# An antibody Fv against the molybdopterin synthase sulfur carrier subunit

The target was the molybdopterin synthase sulfur carrier subunit from Alphaproteobacteria.

Target sequence: MNLKYFAWIAEIIDKREESLEIPSGIETIGQLIDYLSSIDEAYKKAFEKRKSIKFAVNRVLVNENELISKADEVAFFPPMTGG

Starting Fv, with each chain numbered sequentially: VH: EVQLQQSGAELVKPGASVKLSCTASGFAITRHGIHWVKQRPEQGLEWIGRINYRADDIKYDPKFQGKATITADTSSNTAYLQLSSLTSEDTAVYYCARLADDYYWGQGTTLTVSS VL: DIVLTQSQKFMSTSVGDRVSVTCKASQNVHFLLAWYQQKPGQSPKALIYSASRRASGVPDRFTGSGSGTDFTLTISNVQSEDLAEYFCQQAFTDPVTFGGGTKLEIK

Folding the sequences together gives this model.
């Protein structure tokens, strides 16, 4: 699975993107966040603010219940501000 | 509600092949993978493999490579397990299951291989 | 392959007791462990997902704990209907593997 991180999320994680093998039991964005938070403190710190994070699967905005698979690209970015 | 409905019991002779079916309702097999599991009383539960259309993925435990073939028909929302060159070791209850997000199991299909 | 070991094959208890079923993984599976109940002649029923999350409709007397390699299913206030076999399953890596099971008898 290809993961992309933007703005302050990338700064906390100290990565802008990575390719990661996803356990077979991870099928939703929410589960992916829980998994990432369990393997490294940098992810845990970034995802403490998960309510302030937007998600996209293959460039389509989604919520935490969206199904994902190993072939997807998942992006994490802050909400757009202003208007 | 989510359900997995499996085909009925089979009595077959050694050397034959059999194709077991598992029809899903309440979800699409294009969204969730379908797993197949073998159970014998003294051997416990053995994962055979899965088909997962989201991942374009069919996987087998190496022990079942060449024995089992997993397929599906998305138009009927049905997964299949074909077992070839049957022996007495293939006598078991076979389950289909959704093993992610929330977990659901079919009722099982008893296969008996006997001369 | 990840081996899941349930060291107790049989356990005996009484209605109202608390019992703990253990599962040890041969390598780190993080929180990706499930617990099942299976009664004779029935398909497995999921009790616990992700080490500690109860499945829908499962009484709160069933609790899961642990992470990494050591996991526990605890049944508090055991009831007569809890007579079953209990087993763990890891979802961390393929092939999916199951524990050998623990048969719980109610005196």
């Amino acid at each position: 699975m290809n993961l992309k991180y933007f703005a302050w999320i990338a700064e906390i994680i100290d990565k802008r993107e990575e390719s990661l093998e996803i356990p077979s039991g991870i099928e939703t964005i929410g589960q992916l966040i829980d998994y990432l938070s369990s393997i490294d403190e940098a992810y845990k710190k970034a995802f403490e603010k998960r309510k302030s994070i937007k998600f996209a699967v293959n460039r389509v905005l989604v919520n935490e219940n969206e199904l994902i698979s190993k072939a997807d690209e998942v992006a994490f970015f802050p909400p757009m501000t202003g208007g | 509600e989510v359900q997995l409905q499996q085909s009925g019991a089979e009595l077959v002779k050694p050397g034959a092949s059999v194709k077991l079916s598992c029809t899903a309702s309440g979800f699409a097999i294009t969204r969730h993978g379908i797993h197949w599991v073998k159970q014998r009383p003294e051997q416990g539960l053995e994962w055979i493999g899965r088909i997962n259309y989201r991942a374009d993925d069919i996987k087998y435990d190496p022990k079942f490579q060449g024995k089992a073939t997993i397929t599906a028909d998305t138009s009927s929302n049905t997964a299949y397990l074909q077992l070839s060159s049957l022996t007495s070791e293939d006598t078991a209850v076979y389950y289909c299951a959704r093993l992610a997000d929330d977990y659901y199991w079919g009722q099982g299909t008893t296969l008996t291989v006997s001369s | 392959d990840i081996v899941l070991t349930q060291s107790q094959k049989f356990m005996s208890t009484s209605v109202g007791d608390r019992v703990s079923v253990t599962c040890k993984a041969s390598q780190n599976v993080h929180f990706l462990l499930a617990w099942y109940q299976q009664k004779p002649g029935q398909s497995p029923k999921a009790l616990i997902y992700s080490a500690s999350r109860r499945a829908s409709g499962v009484p709160d007397r069933f609790t899961g704990s642990g992470s990494g390699t050591d996991f526990t299913l605890t049944i508090s206030n055991v009831q007569s209907e809890d007579l079953a076999e209990y087993f763990c399953q890891q979802a961390f890596t393929d092939p999916v593997t199951f524990g050998g099971g623990t048969k719980l008898e109610i005196k």

All the structures and effects described here came from a computational model and remain unverified predictions.

## The light-chain loops and CDR-H1

We began with light F92->L in CDR-L3, where the phenylalanine had rested against target P23. Checked in silico, it looked like a large binding upgrade, and this mutant became the parent sequence. The leucine kept P23, reached target Y35 and made a backbone-to-backbone hydrogen bond with target G25. Light L32 also gained Y35, although heavy R54 lost a hydrogen bond to the backbone of target L67. The smaller, branched side chain probably let the loop settle closer to the target.

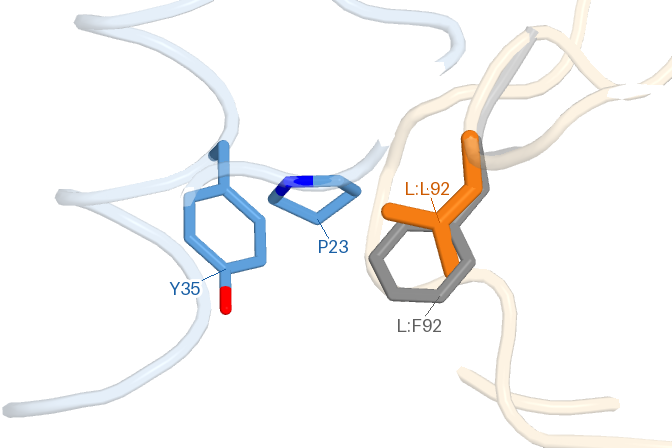
Light F92->L near target P23 and Y35, with the old binder laid onto the new pose; in close-ups the old side chain is gray, the new one orange and target residues blue. Only one of the repeated predictions is pictured each time, with dashes for its possible hydrogen bonds; the text counts only contacts that most of the models share.

Next came heavy I34->M, at a CDR-H1 position with no lasting contact with the target. With this replacement included, the binder was expected to track the parent sequence closely, and we kept the isoleucine. Methionine made no steady contact either, so the interface presumably had little to respond to.

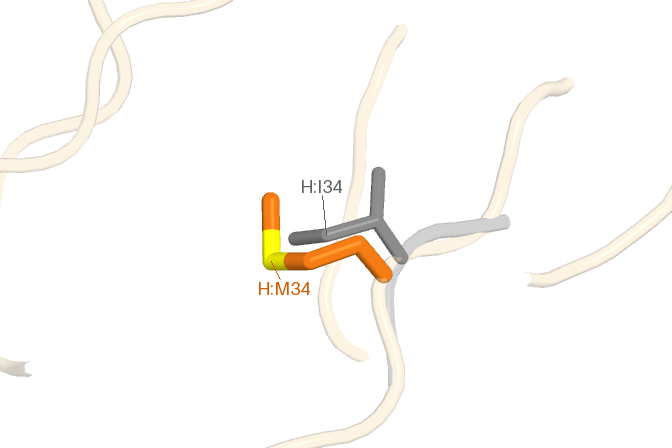
Heavy I34->M, with no target residue close enough to be drawn.

Light L32->F changed a CDR-L1 leucine that lay against target I26 and Y35. According to the prediction, the mutant bound worse than the parent sequence, and it was set aside. The ring added target Q31 and D34 to those contacts, but light S50 lost its hydrogen bond to D34 and heavy A100 came off target E27. In this setting, the extra bulk may have cost its neighbors more than it contributed.

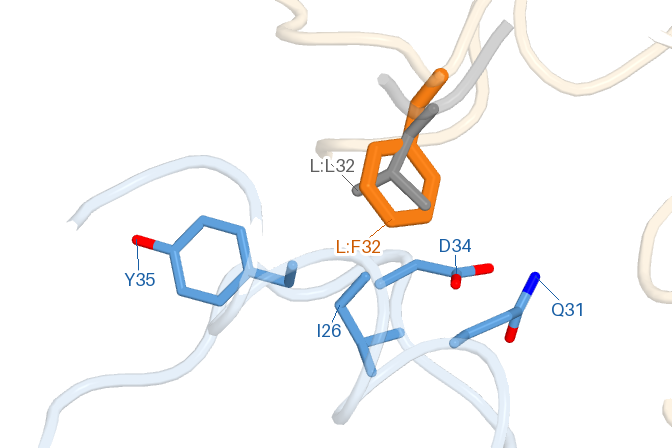
Light L32->F with target I26, Q31, D34 and Y35.

Light S50->H then replaced that CDR-L2 serine, the hydrogen-bond partner of target D34. In predicted binding, the advantage went to the parent sequence by a wide margin. Histidine leaned on D34 without the hydrogen bond, while heavy D101 traded contact with target N65 for a hydrogen bond to target T28. A small hydroxyl group probably fitted beside the carboxylate better than a ring could.

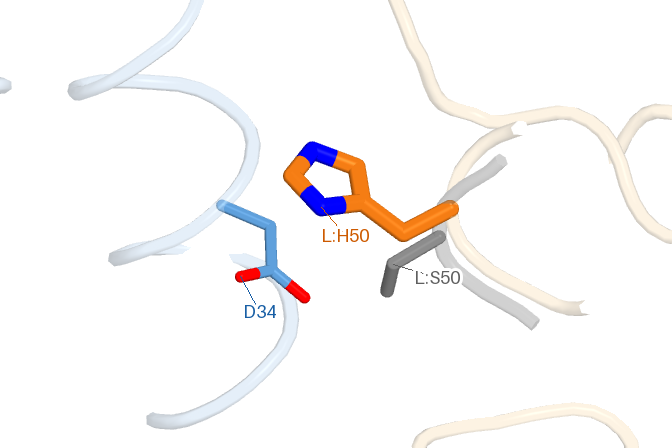
Light S50->H beside target D34.

## The heavy-chain loops

Heavy H35->R altered a CDR-H1 histidine that was hydrogen-bonded to target E27. Toward this target, the mutant was a far worse predicted binder than the parent sequence. Arginine might seem a natural partner for glutamate, yet it only grazed E27 and target Q31. Heavy R50 lost its hydrogen bond to the backbone of target S24, and heavy D101 ended up near the like charge of target E64. The long side chain apparently could not pair with E27 from here and disturbed its surroundings.

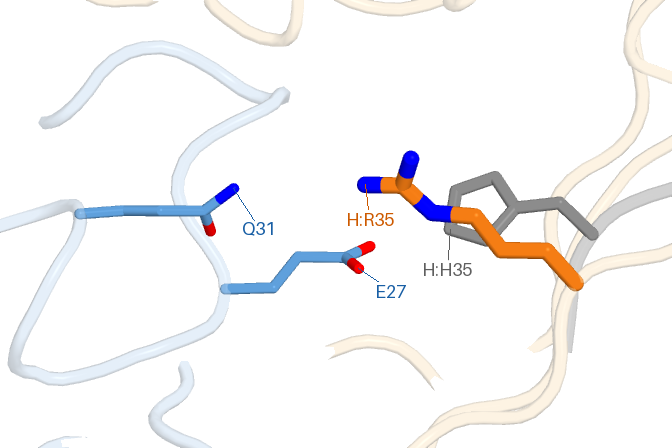
Heavy H35->R near target E27 and Q31.

In CDR-H3, heavy L99->Y replaced a leucine that just brushed target E27 and Q31. The computed result looked like a binding downgrade, so the leucine stayed. Tyrosine packed against target T28 and Q31 and hydrogen-bonded to Q31. However, heavy A100 left E27 and heavy D101 again approached target E64, suggesting that the ring gained its contacts by shifting the loop unfavorably.

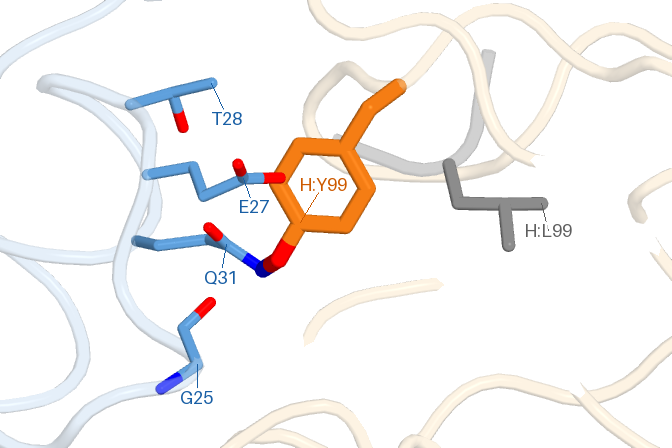
Heavy L99->Y with target G25, E27, T28 and Q31, the old binder laid onto the new pose.

Heavy R54->W removed a CDR-H2 arginine that lay along target L67 and I68 and formed a salt bridge with target D72. As long as it carried this replacement, the binder was expected to fall far short of the parent sequence. Tryptophan retained only L67, heavy N52 lost its own contact there, and heavy R50 let go of target S24. Leaving D72 without a positive partner was a likely part of the cost.

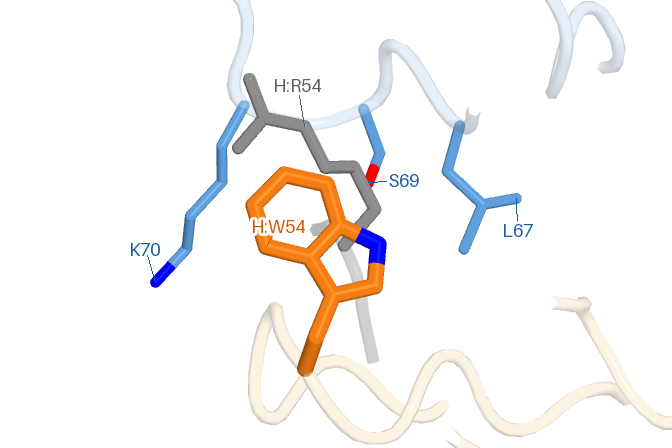
Heavy R54->W with target L67, S69 and K70, the old binder laid onto the new pose.

Heavy R31->V, in CDR-H1, replaced the arginine paired with target E66. The model had this mutant binding worse than the parent sequence, and it too was dropped. Valine touched E66 and made a backbone hydrogen bond with target L67, while heavy H32 gained contacts with target N65. These evidently did not make up for the lost salt bridge.

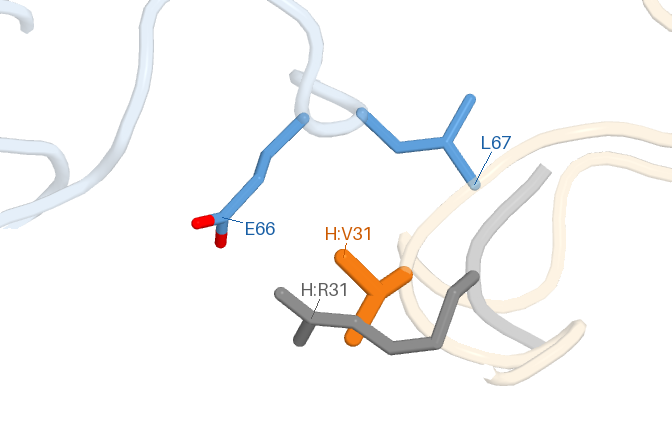
Heavy R31->V beside target E66 and L67.

## Across the heavy and light interfaces

The next mutant combined heavy G33->L/A55->K with light H30->Y/D94->H. Heavy G33 had scarcely reached target E27 and L67, and heavy A55 had only skimmed target S69. Light H30 had packed against target Y35 and S38, hydrogen-bonding to the latter, and light D94 had touched target S24 and bonded to it through its own backbone. Against the parent sequence, the predicted advantage went to the mutant, which became the new parent.

Heavy L33 now filled space against E27 and L67, and heavy K55 lay on target I68 and paired with target D72, while heavy R54 paired with target E66. Light Y30 extended to target I39, and light H94 added target G25 and a hydrogen bond to E27. Heavy H35 lost its bond to E27, and heavy D57 came near that like charge. Fuller packing and more positive charge plausibly suited this acidic surface, but no single replacement could be credited.

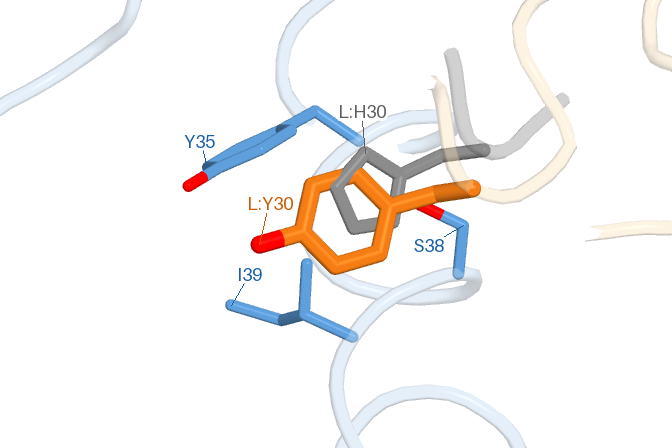
Light H30->Y with target Y35, S38 and I39.

Light A91->R changed a CDR-L3 alanine at the fringe of target G25, I26 and Q31. The mutant was modelled to be about as good a binder as the parent sequence, and it was not adopted. Arginine formed a salt bridge with target E27 and hydrogen bonds to Q31 and the G25 backbone. The cost of ordering and desolvating so long a side chain may have cancelled those gains.

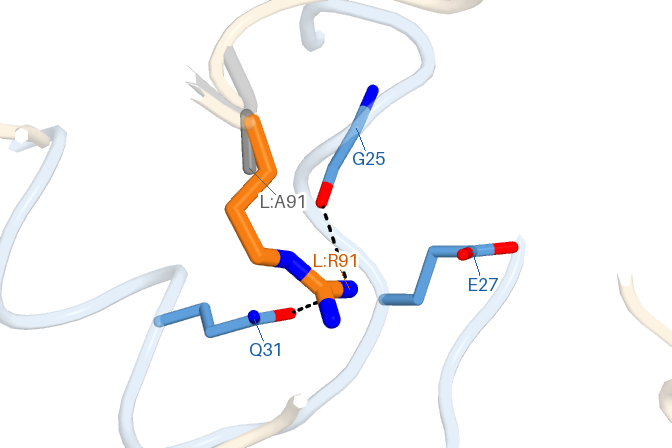
Light A91->R with target G25, E27 and Q31.

Heavy R54->F returned to the arginine that now paired with target E66 and touched target L67. Checked in silico, it looked like a wash, and arginine stayed. Phenylalanine kept L67 and gave up the salt bridge. The contrast with tryptophan might reflect ring size, or the fact that heavy K55 now served target D72 and left the arginine less to do.

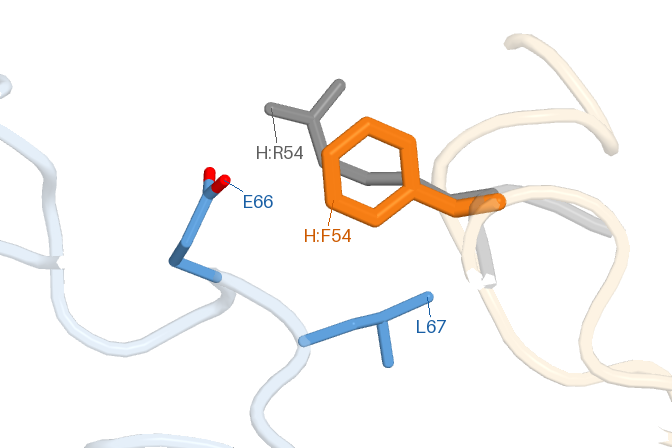
Heavy R54->F beside target E66 and L67.

Light L32->F was then tried in this parent, where the leucine touched target D34 and Y35. With it included, the binder was expected to outbind the parent sequence, and it was carried forward. The ring kept both contacts and added target I26, which light L92 also picked up, although light R53 lost its salt bridge with D34. The same replacement had hurt earlier, so the four intervening changes had probably altered the fit, leaving a gap over I26 that the ring could fill.

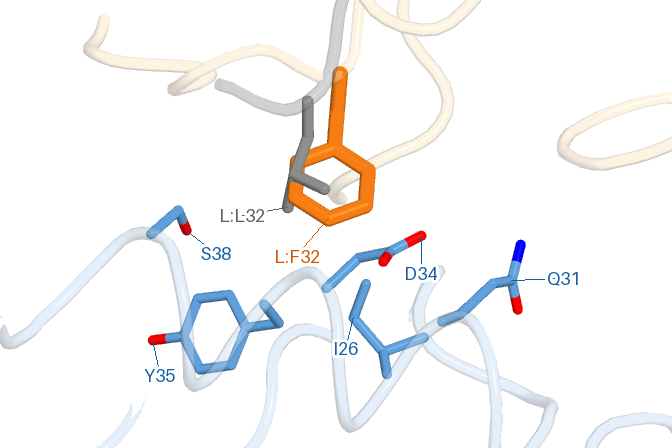
Light L32->F with target I26, Q31, D34, Y35 and S38.

Light T93->Q replaced a CDR-L3 threonine that only skirted target P23, S24 and G25. According to the prediction, the mutant bound much like the parent sequence, which we retained. Glutamine packed against P23 and hydrogen-bonded to both the side chain and backbone of S24. Such bonds may have been worth little more than the bonds to water they replaced.

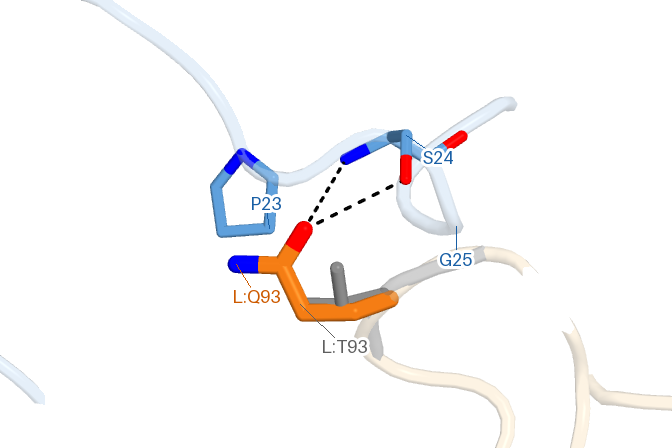
Light T93->Q with target P23, S24 and G25.

Heavy R50->L/N52->Y/D101->E came together with light Y30->Q. Heavy R50 had formed a salt bridge with target E27, and light Y30 had covered target Y35, S38 and I39. Heavy N52 had been marginal to target E27, L67 and I68, as had heavy D101 to target T28 and Q31. In predicted binding, the parent sequence held a large advantage.

Heavy L50 made no steady contact, heavy Y52 reached L67, and heavy E101 stayed peripheral. Light Q30 kept Y35 and hydrogen-bonded to S38 but missed I39. The lost salt bridge and thinner packing were plausible causes, though the replacements could not be separated.

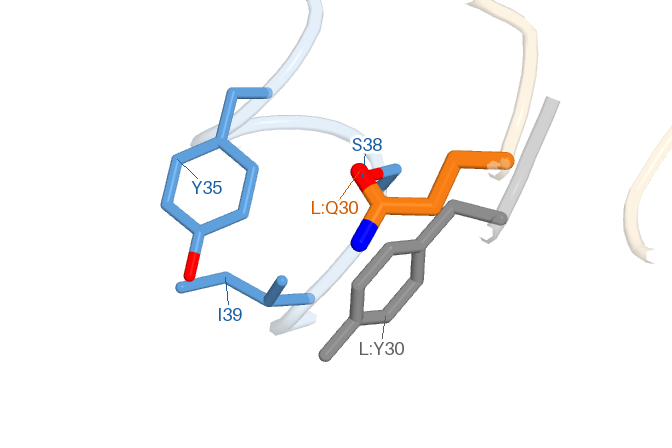
Light Y30->Q with target Y35, S38 and I39.

## The rim of the interface and its neighbors

Heavy H32->Y changed a CDR-H1 histidine that hardly met target L67. The mutant was predicted to be as good a binder as the parent sequence, and histidine remained. Tyrosine merely brushed target N65 and L67, probably too lightly to matter.

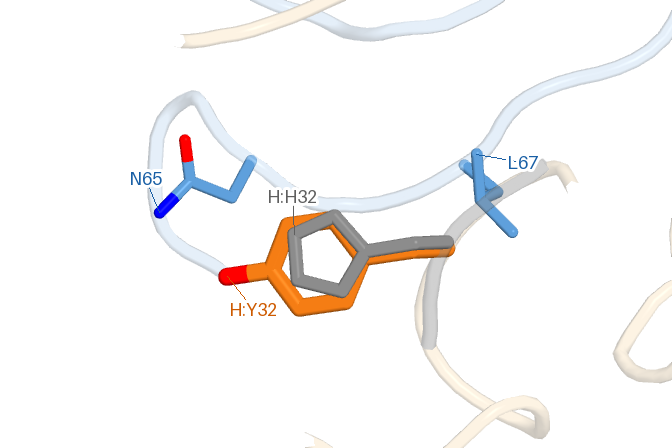
Heavy H32->Y near target N65 and L67.

Light T93->V revisited the threonine at the edge of target P23, S24 and G25. In silico, this looked like a wash and was not kept. Valine sat just as loosely. Together with the glutamine result, this suggested a tolerant position.

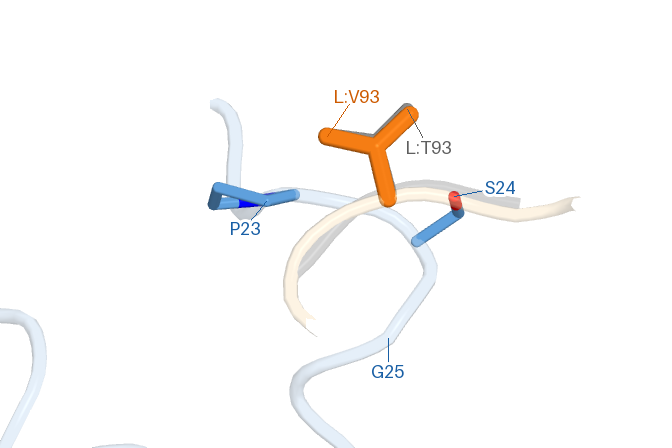
Light T93->V with target P23, S24 and G25.

Heavy K55->Q/D101->F was combined with light L92->F/T93->E. Heavy K55 had lain on target I68 and S69 and paired with target D72. Light L92 had touched target P23, I26 and Y35 and shared a backbone hydrogen bond with target G25, while heavy D101 and light T93 had been peripheral. With these replacements, the binder was expected to underperform the parent sequence badly.

Heavy Q55 kept only S69, light F92 lost I26, and light Y30 slipped off Y35. Heavy F101 and light E93 made little contact. Losing the D72 salt bridge and reversing the earlier gain at light position 92 were likely contributors, although neither was isolated here.

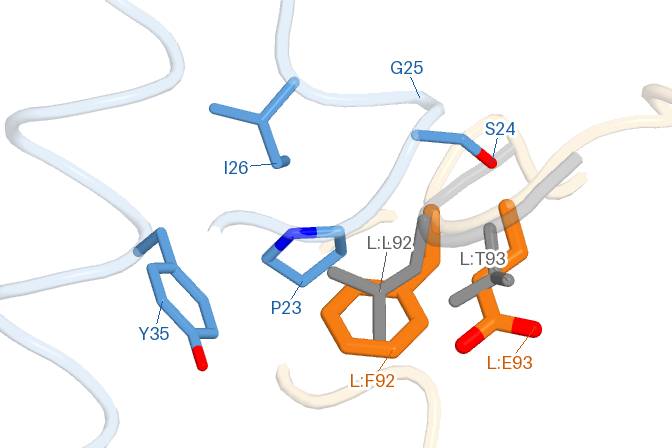
Light L92->F/T93->E with target P23, S24, G25, I26 and Y35.

Heavy R54->F/K55->V was joined with light T93->H/H94->L. Heavy R54 had paired with target E66, and heavy K55 with target D72 while lying on target I68 and S69. Light T93 had grazed target P23 through G25, and light H94 had packed against S24 and G25. The prediction had this mutant binding far worse than the parent sequence.

Heavy F54 touched target L67, heavy V55 scarcely reached S69, light H93 met P23, and light L94 preserved the histidine's contacts. Both salt bridges were gone and light Y30 left target Y35, although heavy D57 gained a salt bridge with target K70. Since heavy R54->F alone had been neutral, suspicion fell on losing the lysine, or both charges together, without clearing the light-chain replacements.

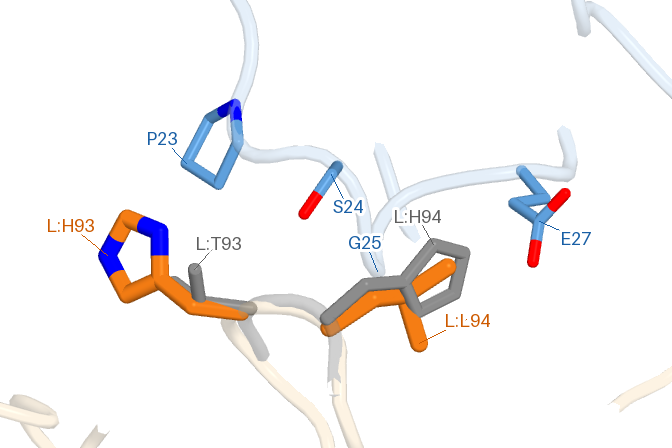
Light T93->H/H94->L with target P23, S24, G25 and E27.

## What the target asked of a binder

The best design carried heavy G33->L/A55->K and light H30->Y/L32->F/F92->L/D94->H. It was predicted to bind far better than the starting Fv, with a confidently modelled interface.

Final sequence: VH: EVQLQQSGAELVKPGASVKLSCTASGFAITRHLIHWVKQRPEQGLEWIGRINYRKDDIKYDPKFQGKATITADTSSNTAYLQLSSLTSEDTAVYYCARLADDYYWGQGTTLTVSS VL: DIVLTQSQKFMSTSVGDRVSVTCKASQNVYFFLAWYQQKPGQSPKALIYSASRRASGVPDRFTGSGSGTDFTLTISNVQSEDLAEYFCQQALTHPVTFGGGTKLEIK

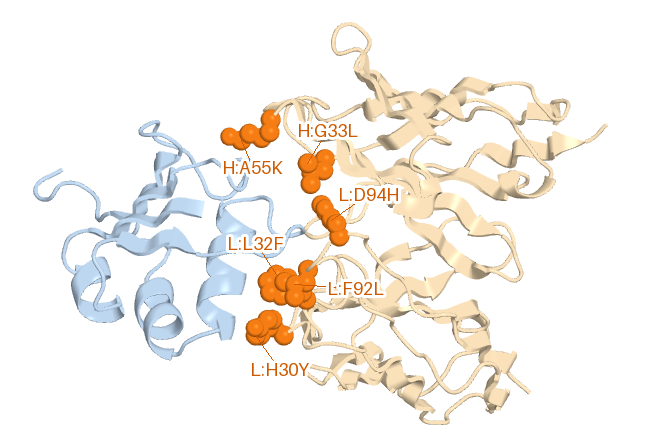
The whole final complex, with the target pale blue, the binder pale orange and the side chains that differ from the start as orange spheres.

On the light chain, the predictions favored hydrophobic packing over target P23, I26, Y35 and I39. That meant leucine at light 92, with its backbone bonded to target G25, and aromatic rings at light 30 and 32, the latter only once the surrounding fit allowed it. Light H94 lay against target S24 and G25, and light 50 did better as serine than as histidine.

On the heavy chain, they favored positive side chains facing the target's acidic residues: heavy R31 at E66, heavy R50 at E27 and heavy K55 at D72, with heavy L33 packing against E27 and L67. Every mutant that removed the positive partner of D72 fared far worse, though other things changed too. Heavy R54 could be spared for phenylalanine with heavy K55 present.

Heavy 32 and 34 and light 91 and 93 offered no predicted gain from the single replacements tried. The predictions argued against arginine at heavy 35, tyrosine at heavy 99 and, more generally, against stripping the salt bridges or adding bulk that displaced neighboring contacts.